Nanobody variants against a stress-response A/B barrel protein

The target is a stress-response A/B barrel domain-containing protein.

Target sequence: MSTQTKEWILHSVIFTLKHEQGSAEEAQFLADGERILTSIPTVTNFQVYKQVSAKNNYRHGFAMEFANQADYDAYNEHPLHVQFVNERWALEVEAFLEIDYAK

Starting nanobody, numbered sequentially rather than by an antibody scheme: EVQLVESGGGVVQPGGSLRLSCAASGFTFDEGLASWVRQAPGKGPEWVSSIDLKNGKTYYADSVKGRFTISRDNSKNTLYLQMNSLRPEDTALYYCAREYKEGNRIRNKSSQGTLVTVSS

The predicted pose of the binder on its target:
Amino acid sequence: MSTQTKEWILHSVIFTLKHEQGSAEEAQFLADGERILTSIPTVTNFQVYKQVSAKNNYRHGFAMEFANQADYDAYNEHPLHVQFVNERWALEVEAFLEIDYAK
Amino acid sequence: EVQLVESGGGVVQPGGSLRLSCAASGFTFDEGLASWVRQAPGKGPEWVSSIDLKNGKTYYADSVKGRFTISRDNSKNTLYLQMNSLRPEDTALYYCAREYKEGNRIRNKSSQGTLVTVSS
């Protein structure tokens, strides 16, 4: 039958901000993103990363986990997520790549 | 080349209306987020409205709900903002911002902006 990992999702995004590298605005965006997104009930194991591969120009990463698709959908529709996307992400992110994993 | 060109700004009295347009070239309007943003003199950017091009959902800042309407025309690759019941505090440079796909990444592009002045 199905395994415990069949429904699990790792949502990851790598991105570059419009803010100058090392600026207060960059630091504030990362801190606000962590604070806001971790307040959403279905989010687990939230991580902020520095992207260090020389093979792309992204600078940052967020990653988080969902127990199943319903939890991921609830995250996407959550008022705080919608607010963050419209008010912060859309204005401050220059480019990003979303990579979602399942086992 | 990806370009966004906006139009429709101008001077209008309080209570008046304007319709802004933002025409895109070099990509399609079939997915991603499209937004209107404004910046009043001496202030930082303020998000006004967005539309999710994949599912058609619209979002508005509290300050413009009920007065502004975001829409699109896919055949013209154009984003619109209908602004009704304009107030002096709506005075700003208005520009559009759009997600678009470049290869396997999503980029954001902003237009130069069109000035809206609401003055009696």

Nothing here is measured experimentally; all structures and binding effects are computational predictions.

The first mutant makes two swaps in the binder, E99->W and I106->T. Its predicted affinity comes out ahead of the starting design's. Binder E99 rests against target F96 alone, whereas the tryptophan reaches target W89, V93 and F96, a nonpolar patch that plausibly suits a large ring better than a carboxylate. T106 keeps the isoleucine's packing and backbone hydrogen bond with target F96. Nearby, binder N108 trades a hydrogen bond to the target's V93 backbone for bonds to K18 and the A90 backbone. Neither swap can take the credit alone, and both carry forward in the incumbent, the best design so far.

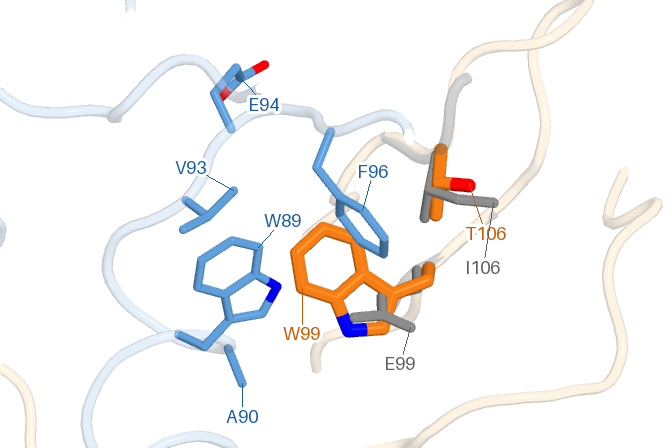
E99->W and I106->T beside target W89, V93 and F96, with old side chains in gray, new ones in orange and target residues in blue. Dashes in these pictures mark polar contacts in a single prediction; the description keeps to bonds found in a majority of the models.

The next mutant combines Y59->K and N104->R. Compared with the incumbent, it shows a predicted loss of affinity. Binder position 59 still lies against target V82, position 104 still only grazes target L97, and binder W99 adds a contact with target A90. These contacts do not explain the loss.

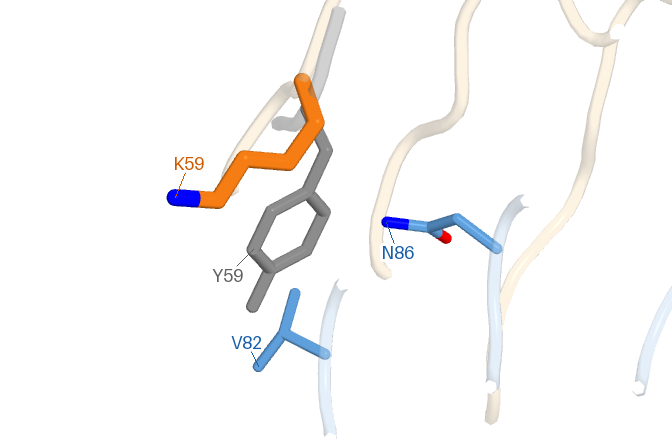
Y59->K beside target V82 and N86.

Pairing T106->F with N108->Y likely loses heavily to the incumbent on predicted binding. In the incumbent, these two binder residues form backbone hydrogen bonds with target strand residues F96 and E94, and N108 also bonds to target K18 and A90. The mutant cannot be placed reliably on the target, so its contacts are unknown. Two added rings may be too bulky for this arrangement.

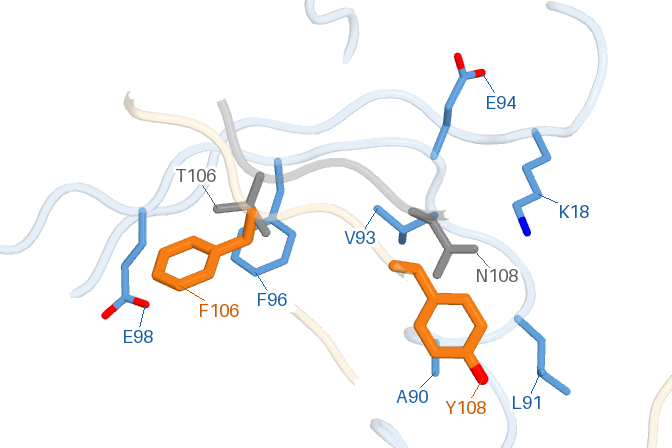
T106->F and N108->Y with target K18, A90, E94 and F96.

With W99->L alone, predicted affinity comes out far behind the incumbent's. The tryptophan covers target W89, V93 and F96, while the leucine mutant yields no dependable model of the complex. Leucine is also hydrophobic, so the result suggests that this patch needs the breadth of the indole ring as well as its nonpolar character.

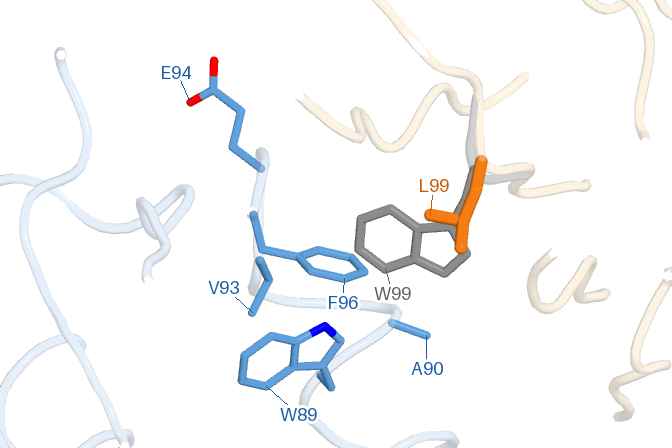
W99->L with target W89, A90, V93 and F96.

The binder carrying D52->R and Y59->H shows a predicted gain in affinity over the incumbent. Neither residue at position 52 makes a lasting contact with the target, and histidine leans on target V82 as tyrosine does. Binder W99 picks up target A90, but that also happens in the losing mutant with Y59->K, so the contacts leave the gain unexplained. Both swaps join the incumbent.

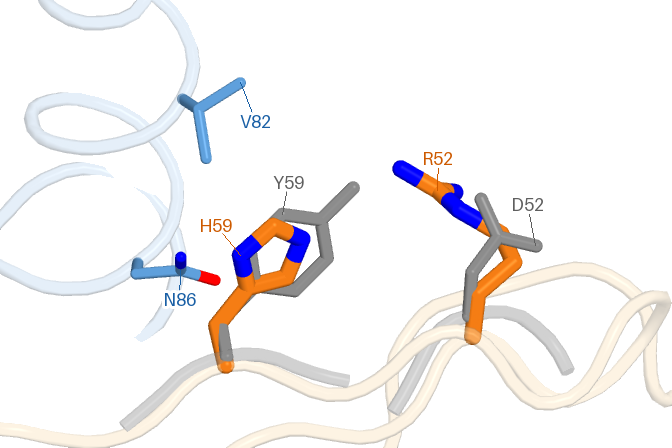
D52->R and Y59->H, shown with target V82 and N86.

Against this incumbent, S35->N with N108->T is predicted to lose on binding by a wide margin. Binder S35 only brushes target A90, whereas N108 hydrogen-bonds to target K18 and to the backbones of A90 and E94. The mutant's placement is too uncertain to read. Losing the asparagine's amide is the more obvious suspect, although the two swaps are not separated.

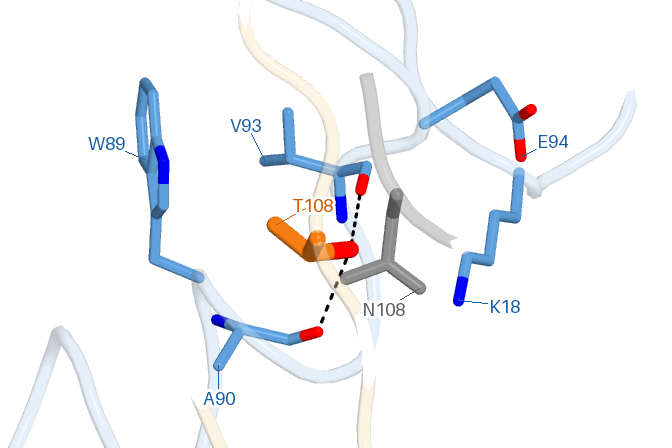
N108->T among target K18, A90, V93 and E94.

The modelled affinity of a mutant with W99->L and T106->F comes out behind the incumbent's. L99 gives up target W89, V93 and F96 and sits against V85, N86 and A90. F106 now contacts target W89, A90 and F96, but lacks the backbone bond to F96. Binder R105 loses target Y58, R107 its salt bridge to target E94, and N108 its bond to target K18. The phenylalanine may partly fill the space the tryptophan leaves, at the expense of the neighbouring polar contacts.

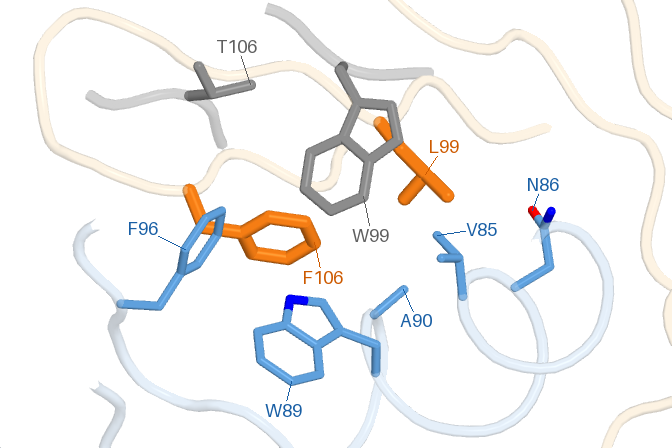
W99->L and T106->F with target V85, N86, W89, A90 and F96, the old binder overlaid on the new pose.

On its own, T106->V shows a computed loss of affinity relative to the incumbent. Valine is close to threonine in shape, with a methyl in place of the hydroxyl, yet the binder shifts. Its backbone bond at 106 moves from target F96 to E94, and the valine nestles against target A90, V93, E94 and F96. Binder V37 and W47 lose target L91, while W47 gains target V82 and Q83. Threonine's polarity may help keep this segment aligned, though isoleucine holds the F96 bond in the starting design, so the hydroxyl is not essential for that bond.

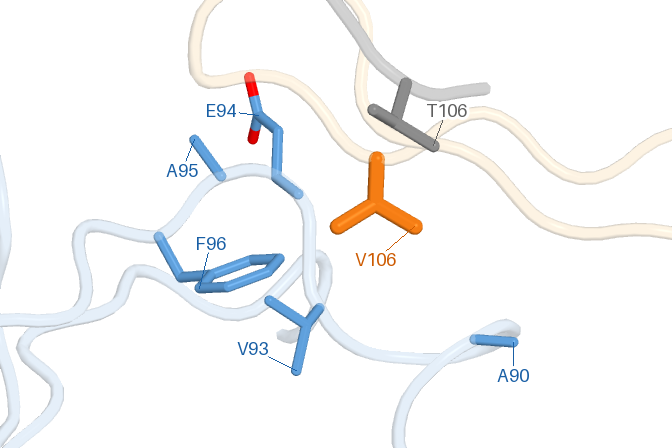
T106->V with target A90, V93, E94 and F96, the old binder overlaid on the new pose.

Together, S50->L and H59->F likely lose badly to the incumbent on modelled binding. Binder S50 hydrogen-bonds to target N86, and leucine touches that residue without being able to replace the bond. F59 keeps target V82 and adds N86, while binder W47 loses target L91. Crowding a polar amide with two nonpolar side chains is a plausible cost.

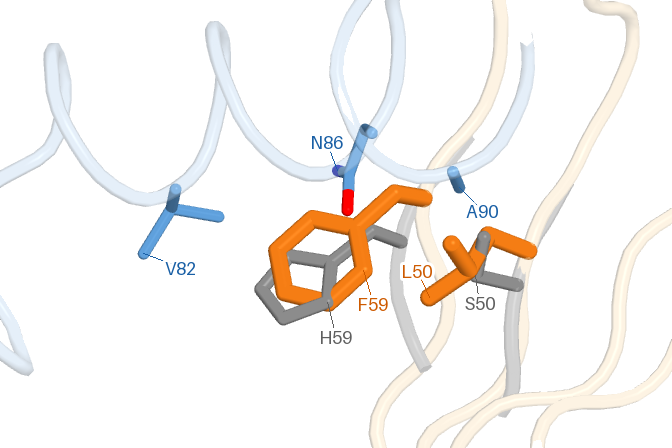
S50->L and H59->F beside target V82, N86 and A90.

Set against the incumbent, the R105->T mutant comes out ahead in predicted affinity. Arginine simply lies against target Y58, a loop residue, whereas threonine keeps that contact and adds a hydrogen bond to it. The extra bond, made by a shorter and less flexible residue, probably accounts for the gain. T105 becomes part of the incumbent.

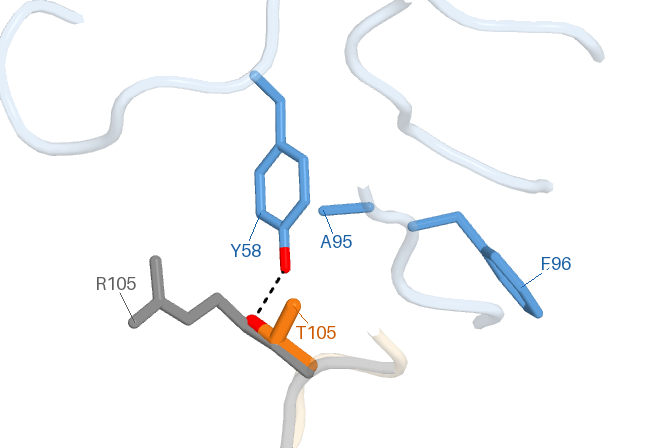
R105->T with target Y58, A95 and F96.

In comparison with the updated incumbent, the binder carrying S50->V and R107->K shows a large predicted loss of affinity. Valine contacts target N86 without the serine's hydrogen bond. R107 forms a salt bridge with target E94 and rests on A95, but lysine hardly reaches either, despite having the same charge. Binder N108 also loses its bonds to target K18 and A90. Either swap could be responsible, or both.

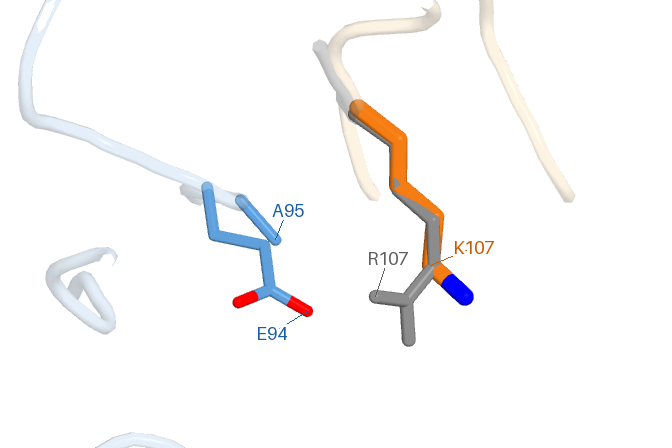
R107->K beside target E94 and A95.

W99->E combined with T106->Y is expected to lose heavily to the incumbent on binding. The glutamate only skims target F96 and leaves W89, A90 and V93 behind, while Y106 retains the packing and backbone bond with F96. The binder shifts, making new contacts through L33, S35 and P45 but losing the packing of V37, T105 and R107 against target L91, Y58 and A95, respectively. This fits a need for tryptophan at 99, though the tyrosine may add to the loss.

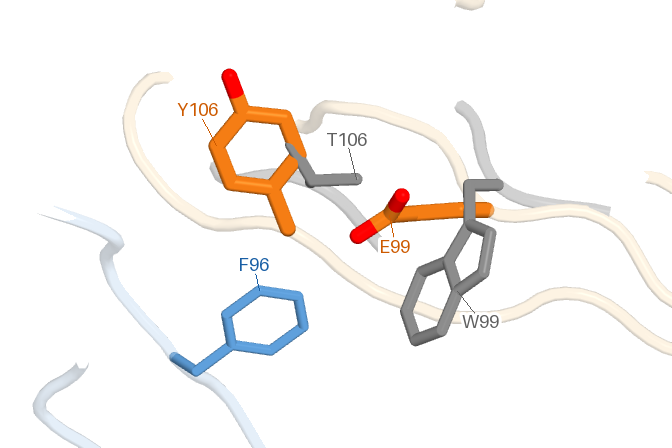
W99->E and T106->Y with target F96, the old binder overlaid on the new pose.

The computed affinity of the S50->R mutant comes out far behind the incumbent's. Arginine still hydrogen-bonds to target N86 and also presses against it, but binder H59 loses target V82. A bond to N86 is therefore not enough. Taken with the leucine and valine mutants, this suggests that position 50 has room only for a small side chain.

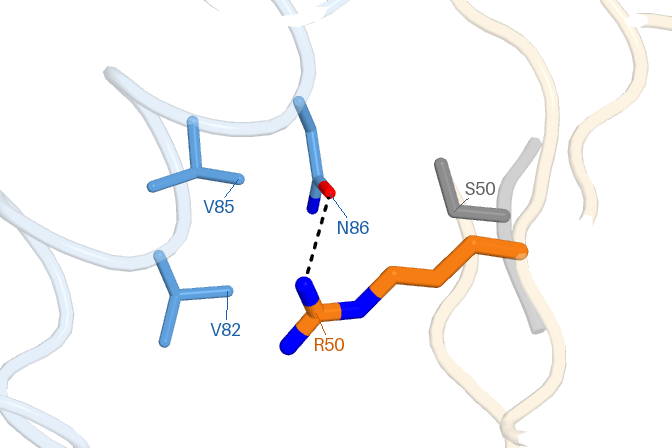
S50->R beside target V82, V85 and N86.

The mutant with T106->I and R107->K shows a steep drop in predicted affinity from the incumbent. Isoleucine preserves the backbone bond and packing with target F96, while lysine again lacks the salt bridge to target E94 and scarcely meets A95. The contacts point to position 107, where arginine's longer reach and broad guanidinium group may matter, but lysine is never tested alone.

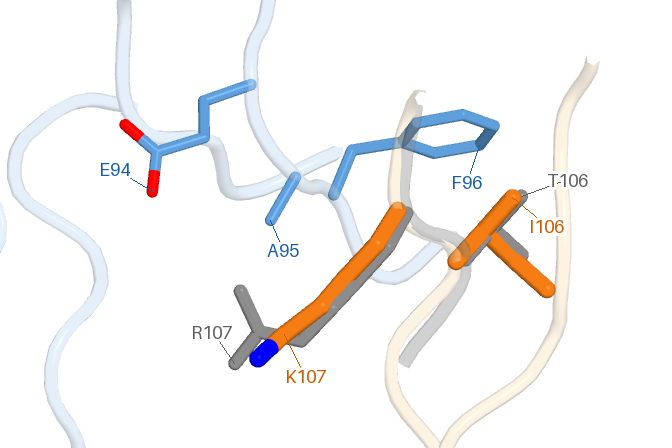
T106->I and R107->K along target E94, A95 and F96.

Against the incumbent, T106->N with N108->D likely loses by a wide margin on computed binding. N106 touches target F96 without the backbone bond, and D108 merely rests on target A90, with none of the asparagine's hydrogen bonds. The binder moves, and although its R52 finds a salt bridge with target E77, its T105 loses the bond to target Y58. Aspartate's side chain cannot donate a hydrogen bond to a backbone carbonyl and may be repelled by target E94, which could contribute to the rearrangement.

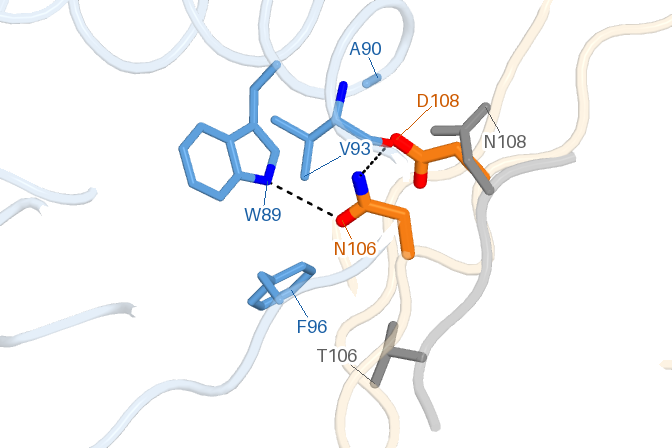
T106->N and N108->D with target W89, A90, V93 and F96, the old binder overlaid on the new pose.

With S50->I and R107->Y, predicted affinity comes out far behind the incumbent's. Isoleucine contacts target N86 but does not bond to it. Tyrosine keeps target A95 but cannot form the salt bridge to E94, and binder N108 loses its bond to target K18. Packing appears to be a poor substitute for these polar interactions.

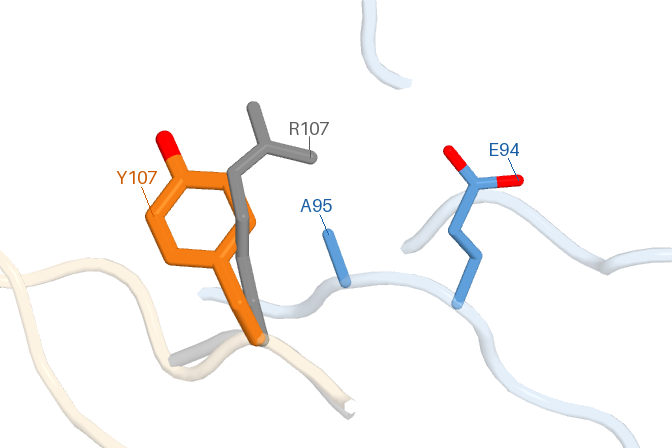
R107->Y beside target E94 and A95.

The best design overall carries D52->R, Y59->H, E99->W, R105->T and I106->T. It is predicted to bind far better than the starting nanobody, and its interface is modelled with confidence.

Final sequence: EVQLVESGGGVVQPGGSLRLSCAASGFTFDEGLASWVRQAPGKGPEWVSSIRLKNGKTHYADSVKGRFTISRDNSKNTLYLQMNSLRPEDTALYYCARWYKEGNTTRNKSSQGTLVTVSS

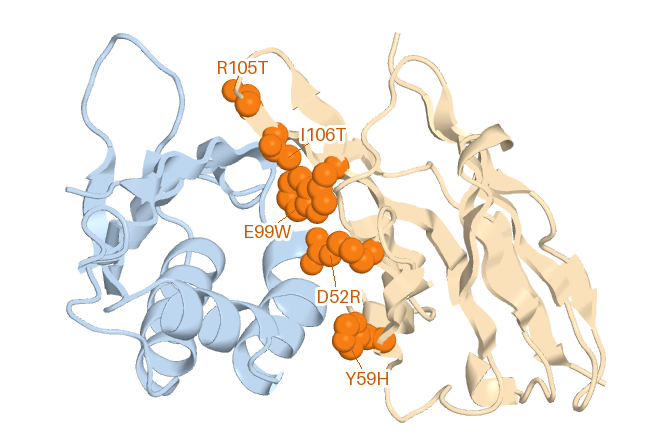
The whole final complex, with the target in pale blue, the binder in pale orange and the side chains that differ from the start as orange spheres.

The predictions favor a binder that covers the target's W89, A90, V93 and F96 patch with tryptophan at 99 and pairs its backbone with the target strand at E94 and F96. Along that stretch of the binder they favor threonine at 105 to bond with target Y58, threonine at 106 against target F96, arginine at 107 for the salt bridge to target E94, and asparagine at 108 for target K18 and the A90 backbone. Single swaps support the choices at 99, 105 and 106, while those at 107 and 108 rest on paired swaps.

On the target's helical surface, the predictions favor a small polar serine at binder position 50 facing target N86, with binder V37 and W47 against target L91 and binder H59 against target V82. H59 and R52 are best kept together, since their benefit appears only as a pair. The changes to avoid are larger side chains at 50, smaller or acidic ones at 99, and swaps that disturb the polar contacts from 106 to 108, including ones that look as mild as threonine to valine or arginine to lysine.